Designing an antibody Fv against a Bordetella hinzii Arm domain

An exposed loop that mixes hydrophobic side chains with glycines, beside strands that carry both kinds of charge, sets a binder several tasks at once. It must cover nonpolar surface, fit against bare backbone, and meet basic residues that have an acid among them. Such a site occurs on the Arm DNA-binding domain-containing protein of Bordetella hinzii. All structures and binding outcomes here are predicted by computation rather than measured.

Target sequence: MPIQVVPLTDARCRRAAFKLGGKNKLPDGGGLYLELKPNGSKTWRMRYVRPSTGKESTLTFGNYPAVSLAAAREKRAEAERKIAAGQDPDLKAAAPPPPPPPATTACRRTPSR

Starting Fv: VH: QVQLKESGPGLVAPSQSLSITCTVSGFSLTDYGVNWVRQPPGKGLEWLGMIDDEGDTGYNSALKSRLSISKDNSKSQVFLKMNSLHTDDTARYYCARSNKKGLDYWGQGTTLTVSS VL: DIQMTQSPASLSASVGETVTITCRASGNIDNYLAWYQQKQGKSPQLLVYYASNLADGVPSRFSGSGSGTQYSLKINSLQPEDFGSYYCQHGYNLPVTFGGGTKLEIK

In silico complex, binder last:
Amino acid sequence: MPIQVVPLTDARCRRAAFKLGGKNKLPDGGGLYLELKPNGSKTWRMRYVRPSTGKESTLTFGNYPAVSLAAAREKRAEAERKIAAGQDPDLKAAAPPPPPPPATTACRRTPSR
Amino acid sequence: QVQLKESGPGLVAPSQSLSITCTVSGFSLTDYGVNWVRQPPGKGLEWLGMIDDEGDTGYNSALKSRLSISKDNSKSQVFLKMNSLHTDDTARYYCARSNKKGLDYWGQGTTLTVSS
Amino acid sequence: DIQMTQSPASLSASVGETVTITCRASGNIDNYLAWYQQKQGKSPQLLVYYASNLADGVPSRFSGSGSGTQYSLKINSLQPEDFGSYYCQHGYNLPVTFGGGTKLEIK
Repeated sequence: MPIQVVPLTDARCRRAAFKLGGKNKLPDGGGLYLELKPNGSKTWRMRYVRPSTGKESTLTFGNYPAVSLAAAREKRAEAERKIAAGQDPDLKAAAPPPPPPPATTACRRTPSR
Repeated sequence: QVQLKESGPGLVAPSQSLSITCTVSGFSLTDYGVNWVRQPPGKGLEWLGMIDDEGDTGYNSALKSRLSISKDNSKSQVFLKMNSLHTDDTARYYCARSNKKGLDYWGQGTTLTVSS
Repeated sequence: DIQMTQSPASLSASVGETVTITCRASGNIDNYLAWYQQKQGKSPQLLVYYASNLADGVPSRFSGSGSGTQYSLKINSLQPEDFGSYYCQHGYNLPVTFGGGTKLEIK
């Protein structure tokens, strides 16, 4: 019997915590999942196939609980509509390249923590 | 073939800082976490901290103020830094890969001696 | 932080004997417990994860059991290659902690 993703509940999202040797990406369906991080943060992400390249990529929708389960599902649905229309829901990939940094400044972007 | 290898300075004076590099092969640091564990001579294992596949860190509570773990995915390297060394920090330092099965692959370890 | 109390600290046994090593957690760790073997002068190796699952390549004479706060590693019919040190480790939350270890020696 194939096992499909059991959708998350708010109680599950609230109680979940990072575990070494455990499952730290909790799926909700449609490629949406809650990622449990070592520092205690919980981040909404969505796996999808980028329309322009056909390769897998991941969206980030923000952190639980500031982004609720319901809000994360709405963001997934919006991303799905863009994908169905052949549009990339990743704003960075869909937008013009960022302007180059000032000529005297090396890469201004610090790797995220 | 999954491998991890630690390299460090060997001998360091008290109050100075330690920097150890874990170089990995056979897997991507974007797919697996890496943990640091040390073992003083003749004693047991002590977990120091980890960095996950996304670059987020967690640390041993007693050592947190002195530890920093970072990585360079493109070089397949994970870095452990420890400040304000004491002679009690003398140990063999290991890096180990983590996944759903715990710490499934370990490096050979590198010995750090903290001595005047 | 959850502390792991491992016993015994040392154990002497003969080839062919069956031994049991125990770990007690100071709080519920919900089977997020691994066992490691460390032979003299070598790195640790994973034996058991999630309390009872054998890691790849581990002989069936090893078995893990337990739940809640109480866990055990059993080694049936000891072989010469089984002598060394054994550590439990919880992964229920951070920080991760190890048990104090059990040195298993040939009698």

Residues are numbered sequentially along each chain, without an antibody numbering scheme. In the starting model, the light chain lies along the target loop of F18, K19, L20, G21 and G22, while heavy-chain M50 and light-chain L94 share target F18 and P38. The acidic heavy-chain CDR-H2 faces target K25, E35 and K37. Each variant is made from, and compared with, the best design so far, called the parent.

1. Light-chain Y32R scores below the parent. The tyrosine, in CDR-L1, rests against target K19, G21 and G22, whereas the arginine variant cannot be placed reliably on the target. A flat ring plausibly suits exposed glycine backbone better than a flexible, positive side chain does, especially beside a lysine. The tyrosine stays.

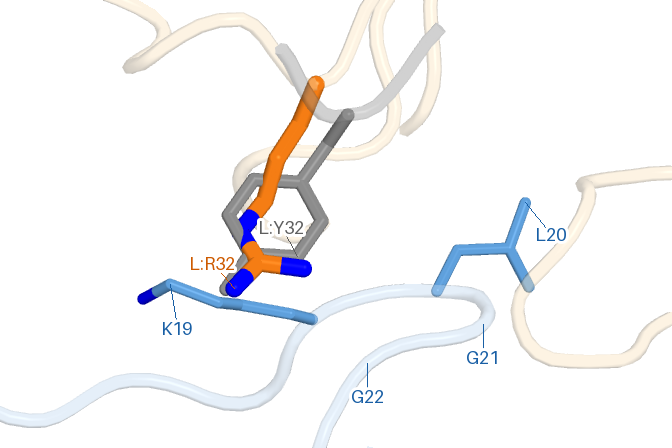
Light-chain Y32R beside target K19, L20, G21 and G22, with the old side chain in gray, the new one in orange and target residues in blue. In every panel, a dashed line is a polar contact in that particular model; some don't hold up in repeat predictions, and the text doesn't count them.

2. Heavy-chain G102V comes out far behind in the prediction. This CDR-H3 glycine only grazes target G21, and with valine no dependable complex emerges. So slight a contact does not explain the loss. The position may lack room for a branched side chain, or the loop may need a backbone shape that favors glycine.

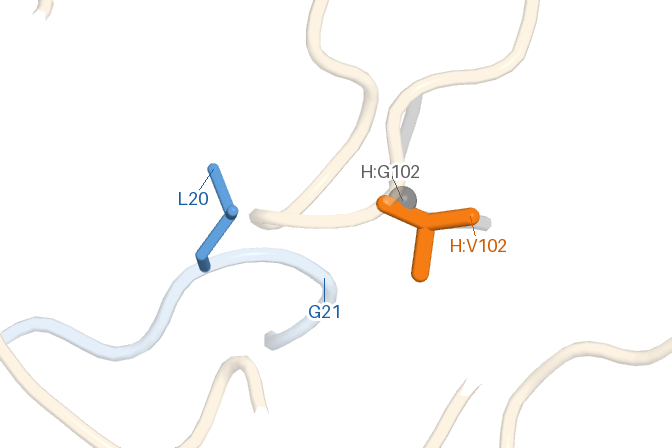
Heavy-chain G102V, laid onto the parent's pose, with target L20 and G21.

3. With heavy-chain D56N, the variant scores above the parent. The CDR-H2 aspartate lies against target K37 and P38 and forms a salt bridge with K37. Asparagine keeps the packing, gives up the salt bridge and hydrogen-bonds to target E35. Since heavy-chain D52, D53 and E54 already sit near that glutamate, a neutral hydrogen-bond donor probably serves better than another acid. This variant becomes the parent.

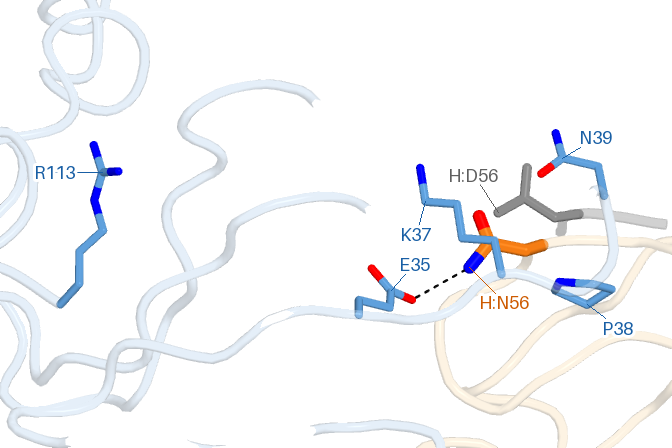
Heavy-chain D56N among target E35, K37, P38 and N39.

4. Heavy-chain N35Y scores far below the parent. The asparagine, in CDR-H1, just reaches target L20, and the tyrosine variant has no trustworthy placement. An aromatic ring can be a good partner for leucine, but this one is likely too bulky for the space available. The replacement is dropped.

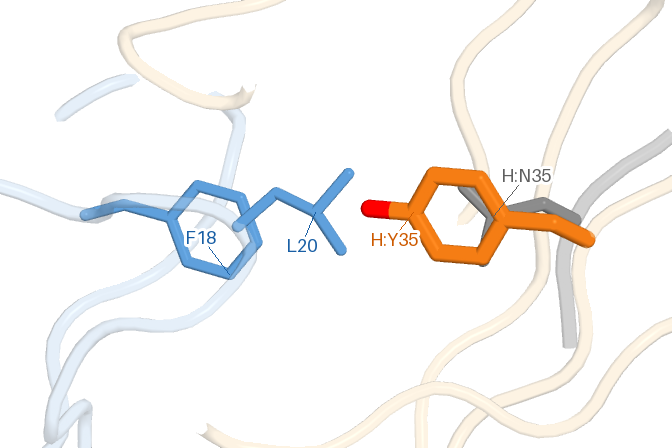
Heavy-chain N35Y with target F18 and L20.

5. Heavy-chain T57S+G58L, together with light-chain Y32R, comes out far behind. In the parent, heavy-chain T57 skims target P38 and N39, heavy-chain G58 skims P38, and light-chain Y32 covers target K19, G21 and G22. The variant's arrangement is too uncertain to supply new contacts. Y32R has already done poorly alone, and leucine may crowd the target proline, but the loss cannot be divided among the replacements.

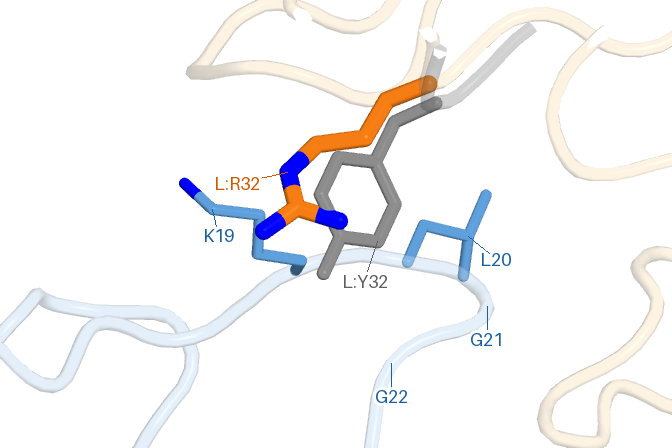
The light-chain Y32R replacement of this variant, laid onto the parent's pose, with target K19 through G22.

6. The prediction puts heavy-chain K100Y far behind the parent. The CDR-H3 lysine makes only glancing contact with target G21 and G22, and the tyrosine variant finds no convincing position. One reading is that a broad, rigid ring cannot bend away from the target loop as lysine can.

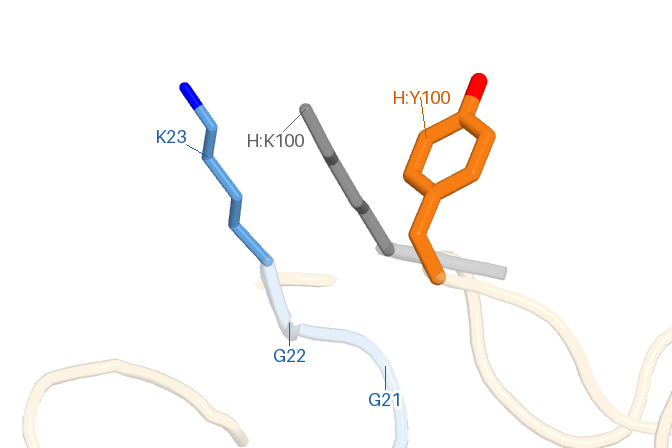
Heavy-chain K100Y near target G21, G22 and K23.

7. Heavy-chain K101T scores about level with the parent. Lysine at this CDR-H3 position brushes target G21, and threonine brushes both L20 and G21. Neither engages the target closely, which may be why the change in length and charge matters so little. The parent keeps its lysine.

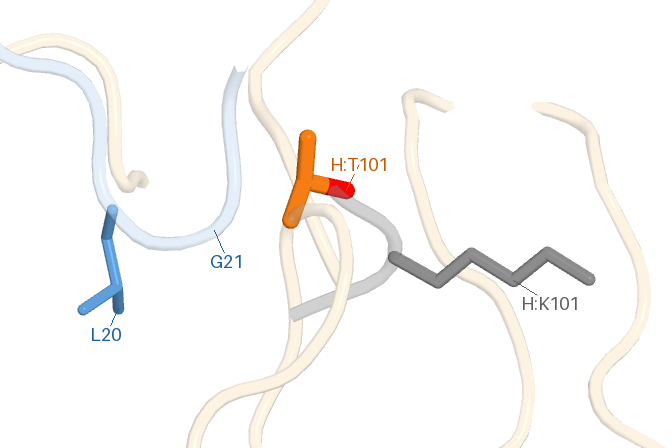
Heavy-chain K101T beside target L20 and G21.

8. Light-chain L94M comes out ahead in the prediction. Both side chains reach from CDR-L3 to target F18 and P38, so the contacts alone do not account for the gain. Methionine is unbranched and has a polarizable sulfur, which may let it settle more closely against the two rings. It is carried forward with heavy-chain D56N.

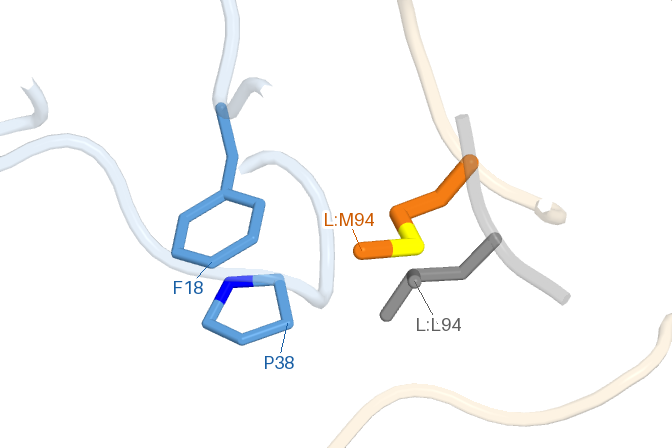
Light-chain L94M with target F18 and P38.

9. On this parent, light-chain Y32R leaves the prediction about unchanged. Here the tyrosine lies against target K19 alone. Arginine keeps that contact but brings like charges together, while heavy-chain L103 loses its contact with target L20 and light-chain Y92 its packing against K19. The ring may be easier to spare than in variant 1 because it is not covering the target glycines in this model. With nothing gained, tyrosine remains.

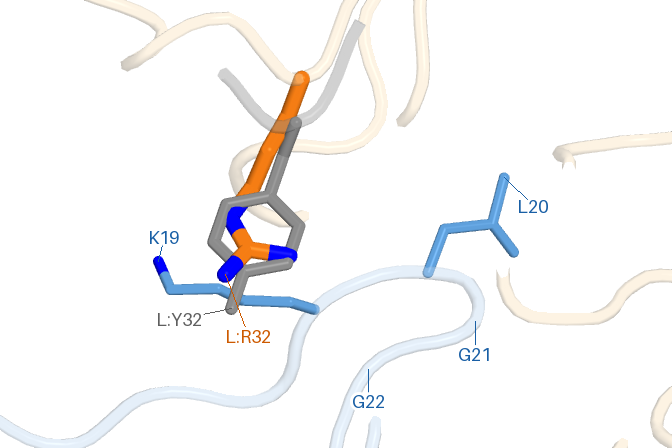
Light-chain Y32R alongside target K19, L20, G21 and G22.

10. Heavy-chain S98T comes out roughly even with the parent. The CDR-H3 serine scarcely reaches target L20, whereas threonine, with its added methyl group, sits against it. Heavy-chain L103 meanwhile loses contact with the same leucine, so one hydrophobic contact may simply substitute for another. The replacement is not kept.

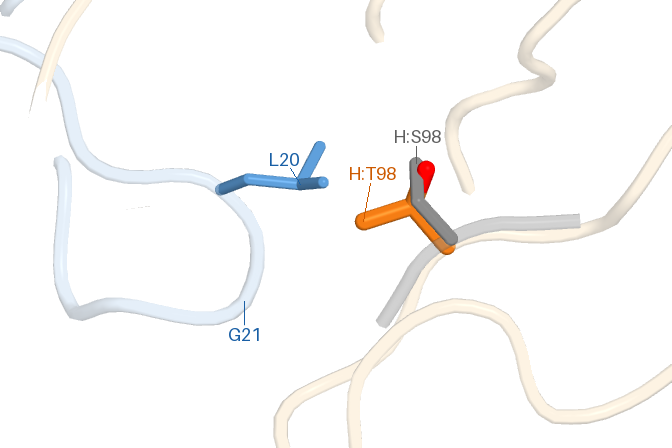
Heavy-chain S98T near target L20 and G21.

11. Light-chain G91R scores about the same as the parent. The CDR-L3 glycine forms a backbone-to-backbone hydrogen bond with target L20, and arginine also bonds to the L20 backbone. Around it, heavy-chain N35 and M50 gain contact with L20, heavy-chain K100 makes a backbone hydrogen bond to target G21, and heavy-chain D52 is no longer close to target E35. Against this, packing is lost between heavy-chain L103 and target L20 and between light-chain Y92 and target K19. The changes appear to cancel, and glycine stays.

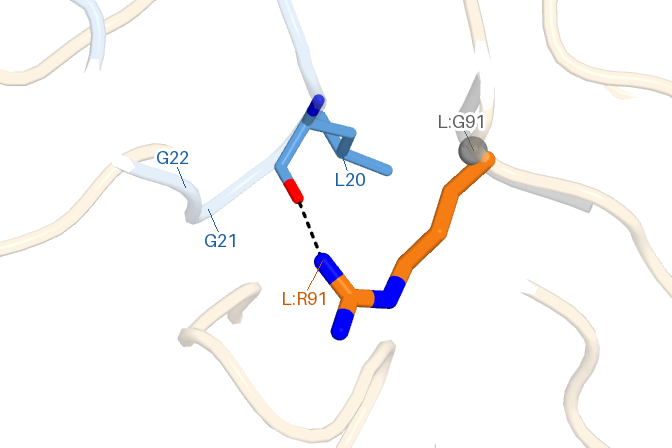
Light-chain G91R with target L20, G21 and G22.

12. Heavy-chain T57K+S98M+K100T scores above the parent. Methionine at 98 lies against target F18 and L20, where serine hardly reached L20. Threonine at 100 meets target G22, where lysine only grazed G21. Position 57 stays at the fringe, near target P38. Elsewhere, heavy-chain E54 comes against target E35, and heavy-chain D52 leaves P38. Fuller coverage of the target loop is a reasonable explanation, although this variant cannot assign credit to any one replacement. All three enter the parent.

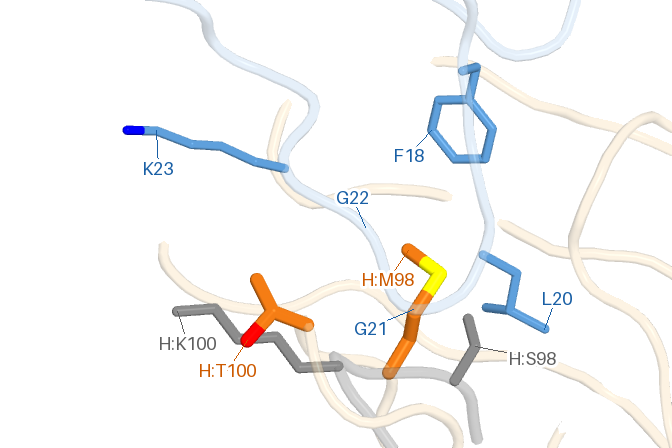
Heavy-chain K100T and S98M with target F18, L20, G21, G22 and K23.

13. Heavy-chain T100K, which restores the lysine, comes out behind in the prediction. Threonine rests on target G22, while lysine lies against target K23 instead. This reversal isolates position 100 and shows that threonine contributes in this parent. Taken with the tyrosine of variant 6, it suggests that a compact, neutral side chain suits this stretch of glycines and lysine better than a long cation or a large ring. Threonine is retained.

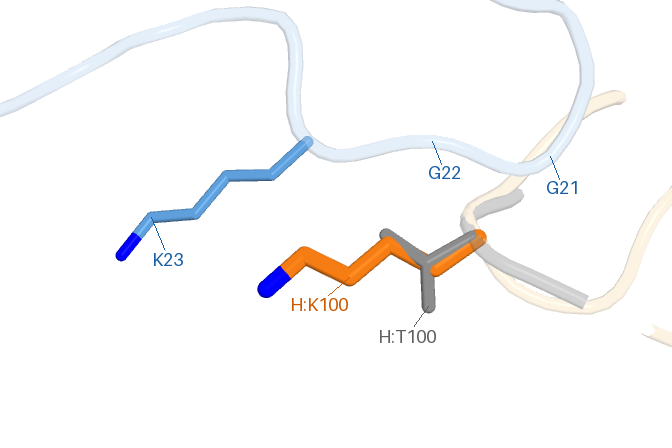
Heavy-chain T100K beside target G21, G22 and K23.

14. Light-chain Y32R, made in the current parent, scores far below it. The tyrosine here contacts target K19 and G21, and with arginine the complex cannot be modelled with confidence. The same replacement thus ranges from neutral to very costly, depending on its background. It does harm in those parents where the ring covers target G21, which hints that this coverage is what arginine fails to supply.

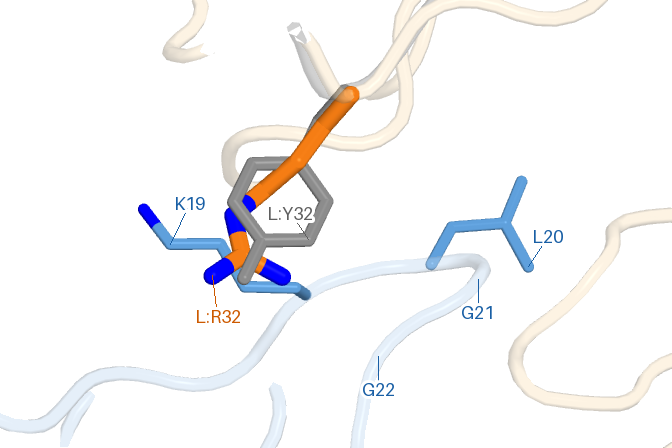
Light-chain Y32R, laid onto the parent's pose, with target K19 through G22.

15. The combination of heavy-chain N99E+K101V and light-chain G91Y falls far behind in the prediction. Both original heavy-chain residues lightly touch target G21, and the light-chain glycine hydrogen-bonds to the backbone of target L20. No reliable binding geometry is found for the variant. A ring at 91 might obstruct the target loop, but arginine is tolerated there, so size alone is an inadequate explanation. Either heavy-chain replacement could also be responsible, and none is kept.

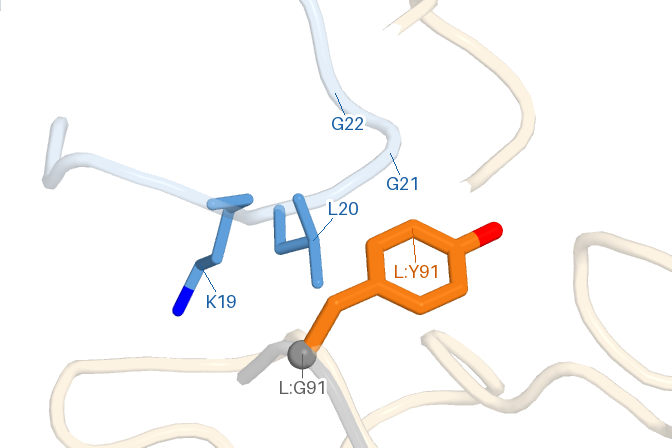
The light-chain G91Y replacement of this variant, laid onto the parent's pose, with target K19 through G22.

16. Heavy-chain N99T scores on a par with the parent. Asparagine and threonine alike make only marginal contact with target G21 from CDR-H3. Heavy-chain T100 loses its contact with target G22 at no evident cost, so the advantage of that threonine may lie more in its size or neutrality than in this particular contact. The parent is unchanged.

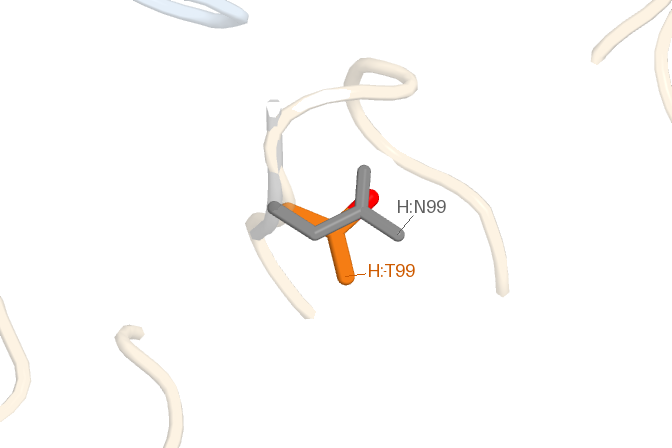
Heavy-chain N99T, with no target residue close enough to be drawn.

17. With heavy-chain M98T, the design comes out behind. Methionine spans target F18 and L20, whereas threonine reaches only L20. The contact between heavy-chain T100 and target G22 also disappears, but variant 16 tolerates that loss, making F18 the likelier cause. This agrees with variant 10, in which threonine does no better than serine: both seem too short to reach the phenylalanine. Methionine stays.

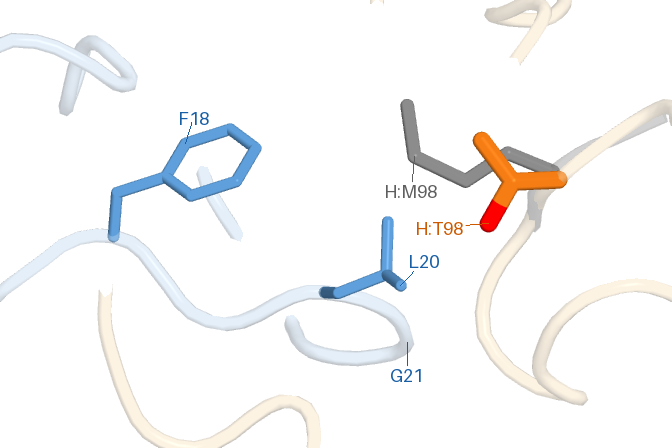
Heavy-chain M98T with target F18, L20 and G21.

18. Light-chain Y92F makes little difference to the prediction. Either CDR-L3 residue lies along target K19 and hydrogen-bonds to it through the backbone. Neither interaction requires the tyrosine hydroxyl, which therefore appears dispensable. The parent stands.

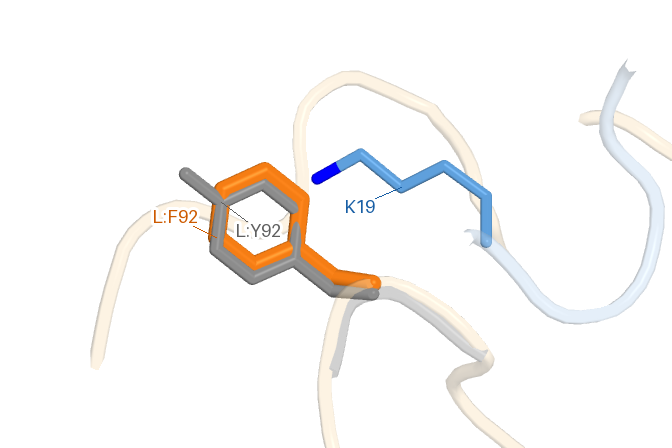
Light-chain Y92F beside target K19.

The best design overall is variant 12, which carries heavy-chain D56N+T57K+S98M+K100T and light-chain L94M. It comes out far ahead of the starting Fv in the prediction, and its interface is modelled with moderate confidence.

Final Fv: VH: QVQLKESGPGLVAPSQSLSITCTVSGFSLTDYGVNWVRQPPGKGLEWLGMIDDEGNKGYNSALKSRLSISKDNSKSQVFLKMNSLHTDDTARYYCARMNTKGLDYWGQGTTLTVSS VL: DIQMTQSPASLSASVGETVTITCRASGNIDNYLAWYQQKQGKSPQLLVYYASNLADGVPSRFSGSGSGTQYSLKINSLQPEDFGSYYCQHGYNMPVTFGGGTKLEIK

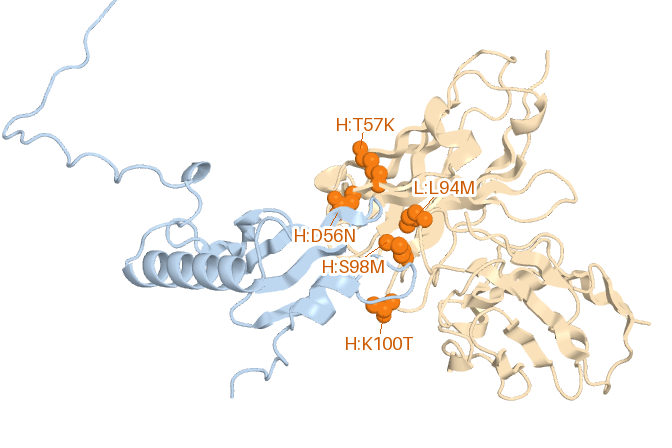
The whole final complex, with the target in pale blue, the binder in pale orange and the side chains that differ from the start as orange spheres.

For this target, the predictions favor flexible hydrophobic side chains over the patch formed by F18, L20 and P38. Methionine is preferred at heavy-chain 98 and light-chain 94, and the unvaried heavy-chain M50 and light-chain V96 complete the cover. Along the target loop, the favored arrangement has tyrosine at light-chain 32 over target K19 and G21, tyrosine or phenylalanine at light-chain 92 beside K19, and a hydrogen bond from light-chain 91 to the target L20 backbone. Small, neutral threonine is the best residue tried at heavy-chain 100.

On the charged strands, the predictions favor a neutral amide at heavy-chain 56, facing target E35. In the final model, heavy-chain D53 forms a salt bridge with target K25, and heavy-chain E54 with target K25 and R45, although no variant tests these acids. The separate value of heavy-chain K57 is also unknown.

The replacements to avoid, according to the predictions, are arginine at light-chain 32, tyrosine at heavy-chain 35 or 100, and valine in place of heavy-chain G102. Those heavy-chain positions start with only faint target contact, as does heavy-chain 98, so faint contact alone does not show whether there is room for a larger side chain.